Engineer: The target is a HalOD1 output domain-containing protein from Haloarculaceae, possibly just one domain of it: MSQPETSVSVRVVEAVARARGADPQALPPLQNAIEAEAMDAMYTHASADSAERTPPTILFSYAGYEVRVRSATDIEVREPTVESAGSTET

The starting design is a 92-residue minibinder: GSITKTLRRGSREVVKVVKVKDRERVPDDLLEAQEEAYRELGLGEIPEDIRLAAAAAAEALAPPGAPPGAVIEVIDPNEPPPLVIRYRLHRN

Computed backbone of the complex, before any changes:
């Protein structure tokens, strides 16, 4: 079964799993944090048709992390409950 | 409960509040509020990618299990100055 890792949804789950040091299957469903199909669509079809538009950035919380998606391939994960002074890293 | 949608463009800010009473209506109500806010901010039509972002946020915040205080933020860098749209879910 060949599944390219081009969807934003898959990349988000993998990025958060890496940040937590956990298996992706141990994470809650991404659908609890964001509508995955809509997010995928905003980066994979509408933006591609409009070469003049820079894709929007979306920020949301998932599995206890703050996720920033800037493009289909630019996903950043940070710990979200940080009042900077007390943060714990994975 | 209710969802606050804050749209900020430079020094200008528009706030719209949508009630989460009938969860199936939330996506339409949020989009309608955004159309009003776009008009108030002097923006044109809502771009398709931004409409999809609104749908993604609405479906995340409308379900009964959505965490109180949840925030979703969307930044459209194509507007001068950039448009920041923030969704915040408030408890009942």

How does it sit on the target?

Analyst: Every structure here is computed, and each effect rests on a structure prediction model's rating of the interface, not on a measurement.

The binder uses its second helix and third strand. On the helix, Leu52, Ala53, Ala56 and Ala60 cover a largely nonpolar target patch that includes Ile34, Ala41 and Met42. On the strand, Glu73 and Ile75 form backbone hydrogen bonds with target Leu59 and Thr57, while Ile72 and Val74 lie against target Ile58. Binder Asp49 and Asp76 both form salt bridges with target Arg53.

Engineer: The first trial is Glu73→Asp. What happens?

Analyst: Computed binding is essentially unchanged. The shorter residue keeps the backbone hydrogen bond and packing with target Leu59, although binder Ile72 and Val74 lose touch with target Ile58. The swap is not kept.

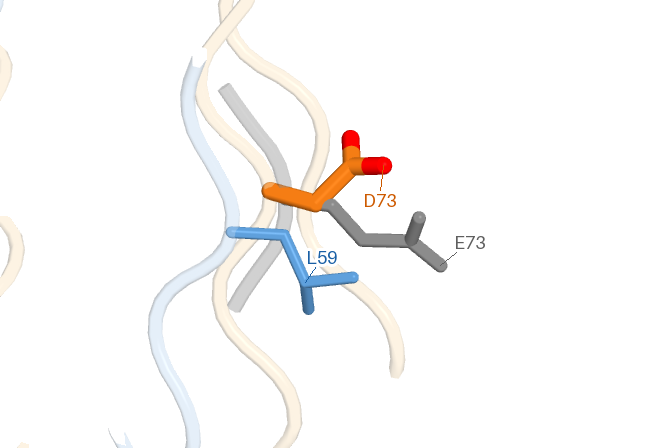
Glu73→Asp beside target Leu59, with the old side chain gray, the new one orange and target residues blue. These views use one predicted model apiece and draw its polar contacts as dashes; the discussion ignores those that don't recur across predictions.

Engineer: What about Lys5→Leu, in the first strand?

Analyst: It is predicted to boost binding. Neither residue makes steady contact with the target, so the contacts do not explain the gain. Leucine might suit the binder's own fold, but that is conjecture. This becomes the best design so far, and Leu5 carries forward.

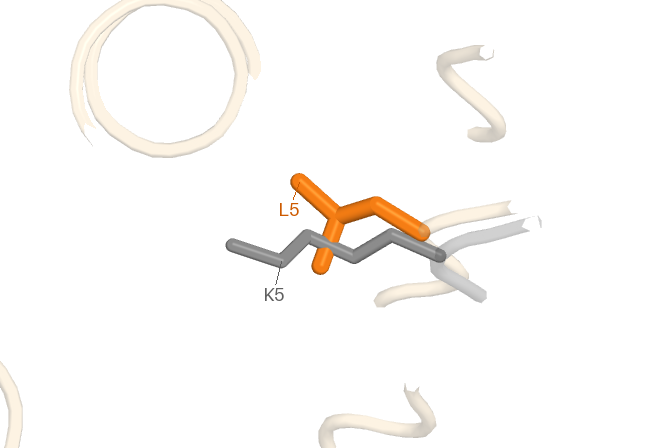
Lys5→Leu, with no target residue close enough to be drawn.

Engineer: How does Ala56→Val/Asp76→Ile fare?

Analyst: Computed binding goes down sharply. On the helix, Val56 keeps target Ile34 and adds Ala38 and Met39, but loses alanine's backbone hydrogen bond to target Glu35. On the strand, Ile76 cannot pair with target Arg53 and only grazes Pro56. The salt bridge from binder Asp49 disappears too. The lost polar bonds probably outweigh the added packing, though the blame cannot be assigned to one swap.

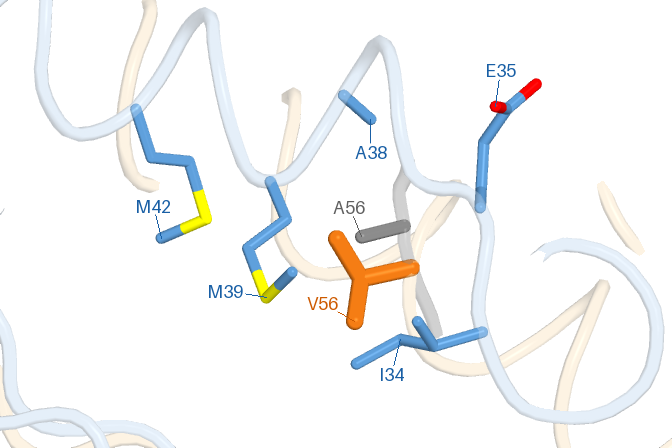
Ala56→Val with target Ile34, Glu35, Ala38, Met39 and Met42.

Engineer: And Ala53→Glu/Ala56→Val?

Analyst: That pair is computed to be unfavorable, and the binder takes a different pose. Position 53 leaves target Met42 for Ala46, while position 56 leaves target Ile34 and Glu35 for Ala38, Ala41 and Met42. Adding charge and bulk to a close-fitting helix face may force it to reseat, but the two effects are not separated here.

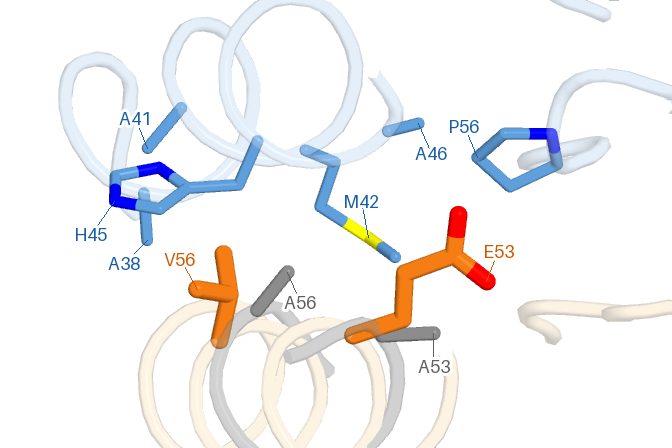
Ala53→Glu/Ala56→Val near target Ala38, Ala41, Met42 and Ala46, with the old binder laid onto the new pose.

Engineer: What does Asp76→Leu do?

Analyst: It is predicted to diminish binding greatly. The salt bridge to target Arg53 gives way to glancing contacts with Met42 and Pro56, and binder Asp49 and Ile50 come off target Pro56. Leucine branches much as aspartate does but has no charge, which suggests that the negative charge is what this site needs.

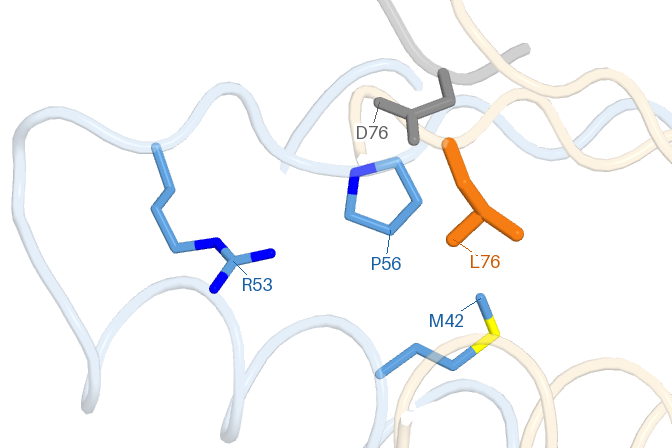
Asp76→Leu with target Met42, Arg53 and Pro56.

Engineer: What comes of Ala56→His?

Analyst: Computed binding goes down by a large margin. Alanine rests on target Ile34 and bonds to the Glu35 backbone, whereas histidine touches only target Ala38. Binder Leu52 and Ala53 also lose their hold on target Met42. The ring probably props the helix away from a surface that a methyl group lets it approach.

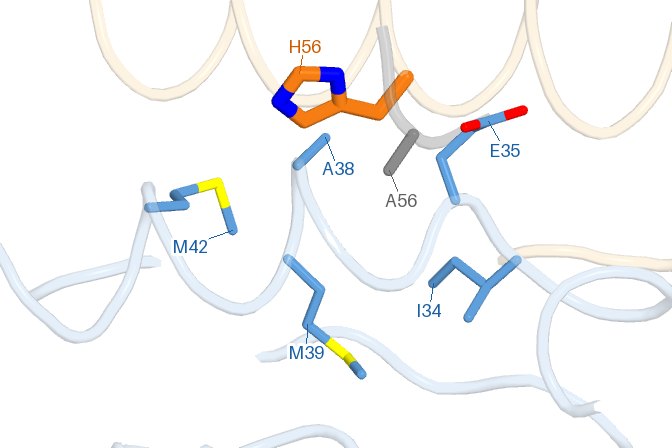
Ala56→His among target Ile34, Glu35, Ala38, Met39 and Met42.

Engineer: How about Glu73→Asp/Pro77→Glu?

Analyst: The pair is computed to be about neutral. Asp73 again preserves the contacts with target Leu59. In the loop after the strand, Glu77 gives up proline's contact with target Thr54, while binder Val74 picks up target Pro56. The proline contact appears dispensable in this combination. Neither swap is kept.

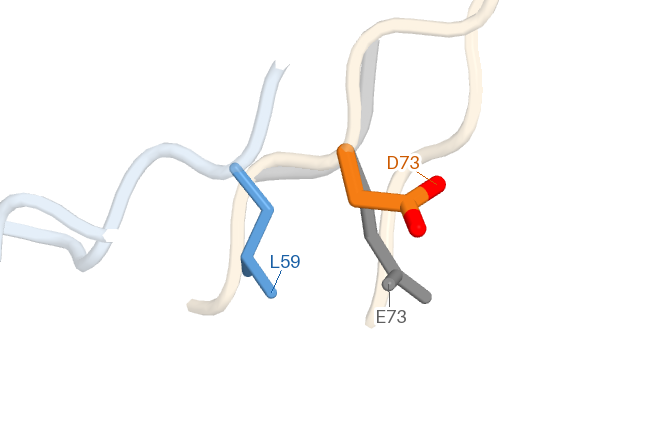
Glu73→Asp next to target Leu59.

Engineer: What is the effect of Ala60→Pro, in the second helix?

Analyst: Predicted binding stays about level. Proline retains target Ile34 and adds Ala33, and binder Ala56 gains target Met39. Proline often strains a helix, which could offset the extra packing. Alanine stays.

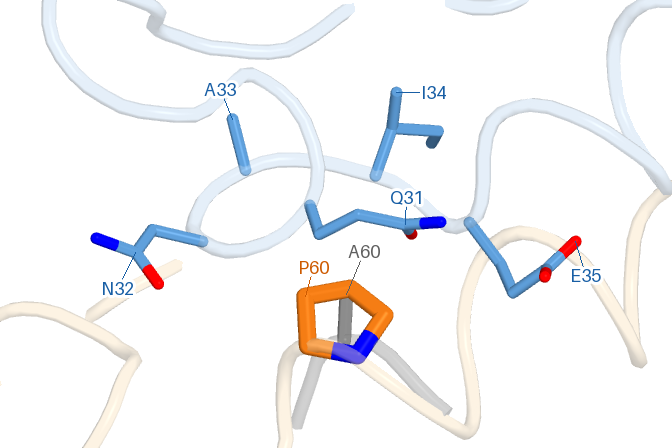
Ala60→Pro alongside target Asn32, Ala33, Ile34 and Glu35.

Engineer: And Glu73→Gln?

Analyst: It makes no appreciable difference to computed binding and is not adopted. Glutamine removes the charge yet holds target Leu59 just as glutamate does. Since aspartate is tolerated too, this position seems to work mainly through its backbone, which pairs with the target's strand.

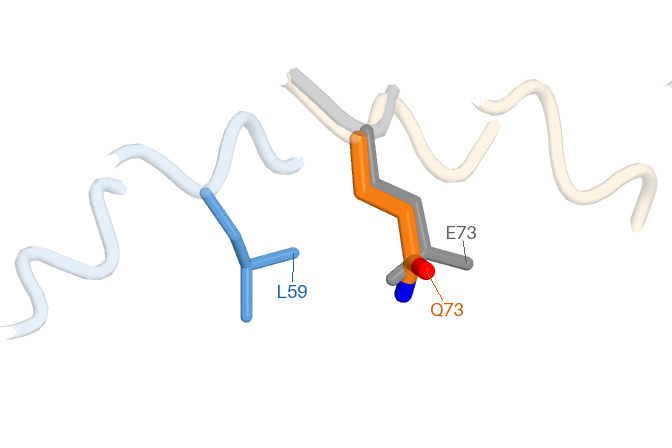
Glu73→Gln beside target Leu59.

Engineer: What happens with Asn78→Arg?

Analyst: The swap is predicted to diminish binding. In this loop, asparagine lies against target Arg53 and Thr54 and hydrogen-bonds to the Thr54 backbone. Arginine trades all that for a salt bridge with target Glu52, and binder Asp49 and Asp76 both lose their bridges to target Arg53. A second positive charge so close by plausibly displaces that arginine, costing more than the new pair provides.

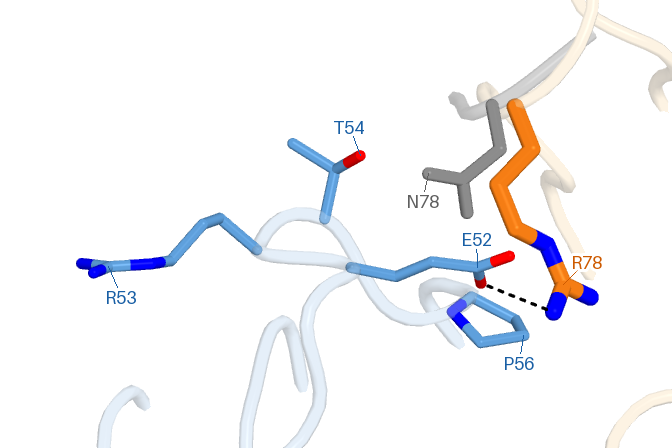
Asn78→Arg with target Glu52, Arg53, Thr54 and Pro56.

Engineer: How does the trial of Leu52→Asn/Ala56→Trp turn out?

Analyst: It is computed to be unfavorable. Asn52 only brushes target Ala41 and Met42, where leucine sits firmly. Trp56 keeps target Ile34 and reaches Met39, Ile58 and Phe60, but the backbone bond to target Glu35 is gone. Binder Ala60, Ile72 and Val74 also lose contacts. Tryptophan may gain its packing at its neighbors' expense, although either swap could account for the decline.

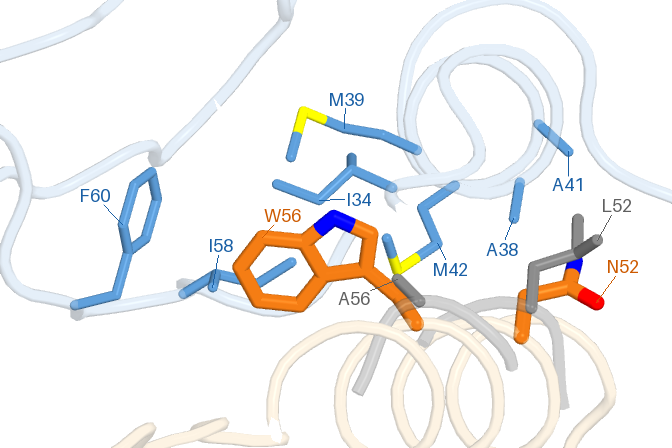
Leu52→Asn/Ala56→Trp with target Ile34, Met39, Ala41, Met42, Ile58 and Phe60.

Engineer: What about Asp49→Arg?

Analyst: Computed binding goes down. The new arginine hydrogen-bonds to the backbone of target Thr54 and lies along Pro55 and Pro56. However, target Arg53 loses its salt bridges to both this position and binder Asp76, along with its contact with binder Pro47. As at position 78, an added positive charge seems to unsettle the whole cluster.

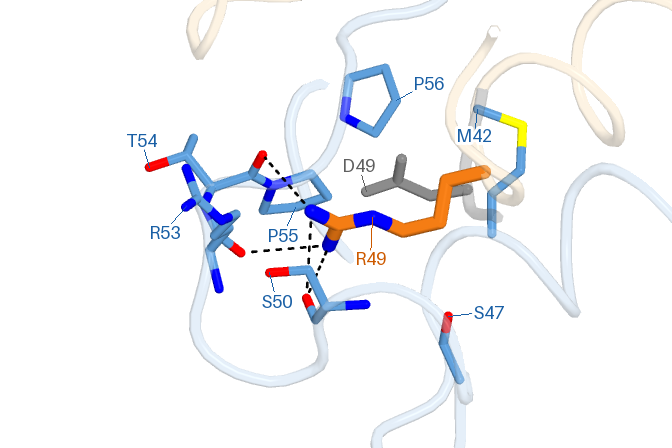
Asp49→Arg near target Arg53, Thr54, Pro55 and Pro56.

Engineer: And Leu52→Phe/Glu73→Leu?

Analyst: Together they are computed to be strongly unfavorable. The original residues touch target Ala41, Met42 and Leu59, but the variant cannot be placed reliably on the target. There are therefore no trustworthy new contacts to explain the drop, and neither swap can be singled out.

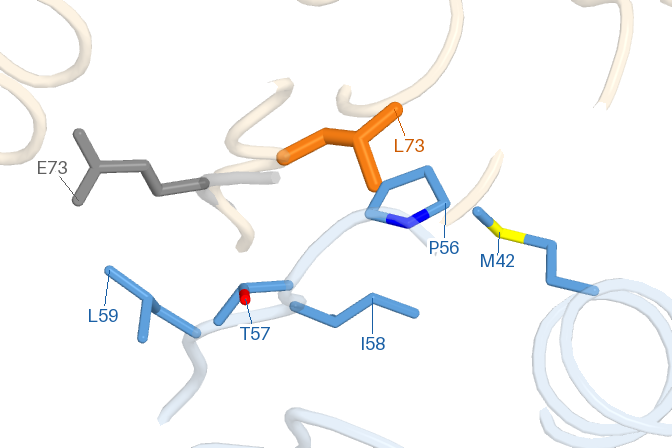
Glu73→Leu with target Met42, Pro56, Thr57, Ile58 and Leu59.

Engineer: What does Leu52→Val do?

Analyst: It is predicted to diminish binding. Valine still touches target Met42 but exchanges Ala41 for Ala38, and binder Ile72 and Val74 slip off target Ile58. Being nonpolar is apparently not enough: leucine's longer reach, or its greater preference for helices, may matter.

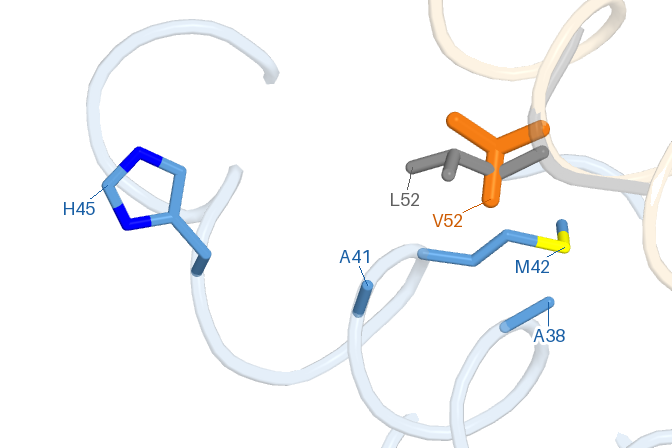
Leu52→Val facing target Ala38, Ala41, Met42 and His45.

Engineer: How does Gly1→Ser/Glu48→Gln fare?

Analyst: Computed binding goes up. Position 1, at the binder's tip, has no steady target contact before or after. Glu48, in the second helix, just grazes the target's Asp49, while Gln48 has no lasting partner. Removing a negative charge near that aspartate may ease repulsion, but the contacts say little and neither swap is tested alone. Both carry forward in the best design so far.

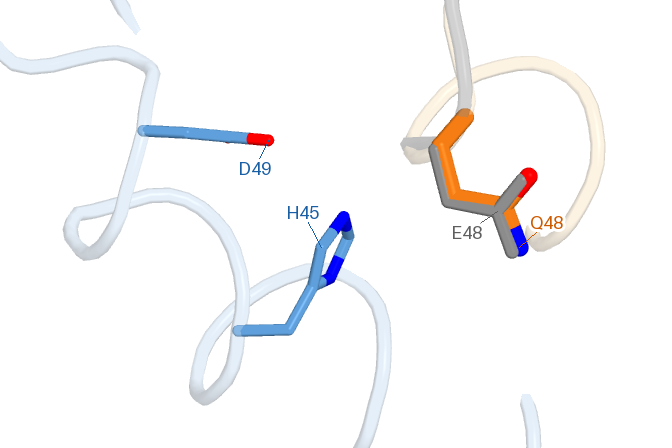
Glu48→Gln with target His45 and Asp49.

Engineer: What about Asp76→Met?

Analyst: It is computed to be highly unfavorable and is not kept. Methionine settles against target Pro56 but forfeits the salt bridge to Arg53, and binder Pro47 and Asp49 lose their packing against that arginine. This fits the leucine and isoleucine variants: nonpolar contact does not seem to replace the charge pair.

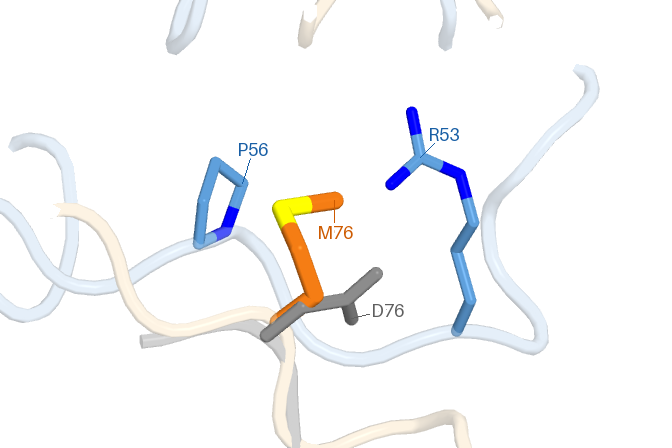
Asp76→Met beside target Arg53 and Pro56.

Engineer: Which design is best overall?

Analyst: The one carrying Gly1→Ser/Lys5→Leu/Glu48→Gln: SSITLTLRRGSREVVKVVKVKDRERVPDDLLEAQEEAYRELGLGEIPQDIRLAAAAAAEALAPPGAPPGAVIEVIDPNEPPPLVIRYRLHRN

Its predicted binding is far better than the starting design's, and its interface is modelled with confidence. None of the three new residues steadily touches the target, and the interface remains much as it starts.

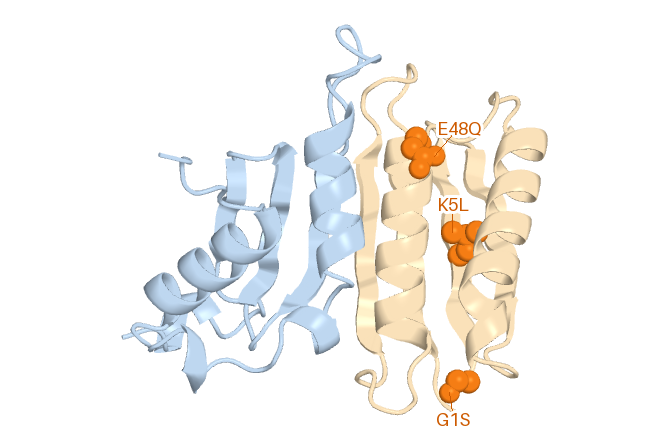
The whole final complex, with the target pale blue, the binder pale orange and side chains that differ from the start as orange spheres.

Engineer: So what does this target want from a binder?

Analyst: The predictions favor acidic partners for target Arg53, at binder Asp76 and Asp49, with a neutral, hydrogen-bonding Asn78 nearby. They disfavor nonpolar residues at 76 and arginine at 49 or 78, even when these make new contacts.

On the binder's helix, they favor leucine at 52 against target Ala41 and Met42, and a small alanine at 56, where the backbone meets target Glu35. Alanine also looks suitable at 53, though that evidence comes from a paired swap. Bulk at 56 and a shorter side chain at 52 are best avoided.

Along the binder's strand, the favored designs keep backbone pairing with target Thr57 and Leu59, and position 73 accepts glutamate, aspartate or glutamine. The predicted gains come from swaps outside this contact core that leave it intact.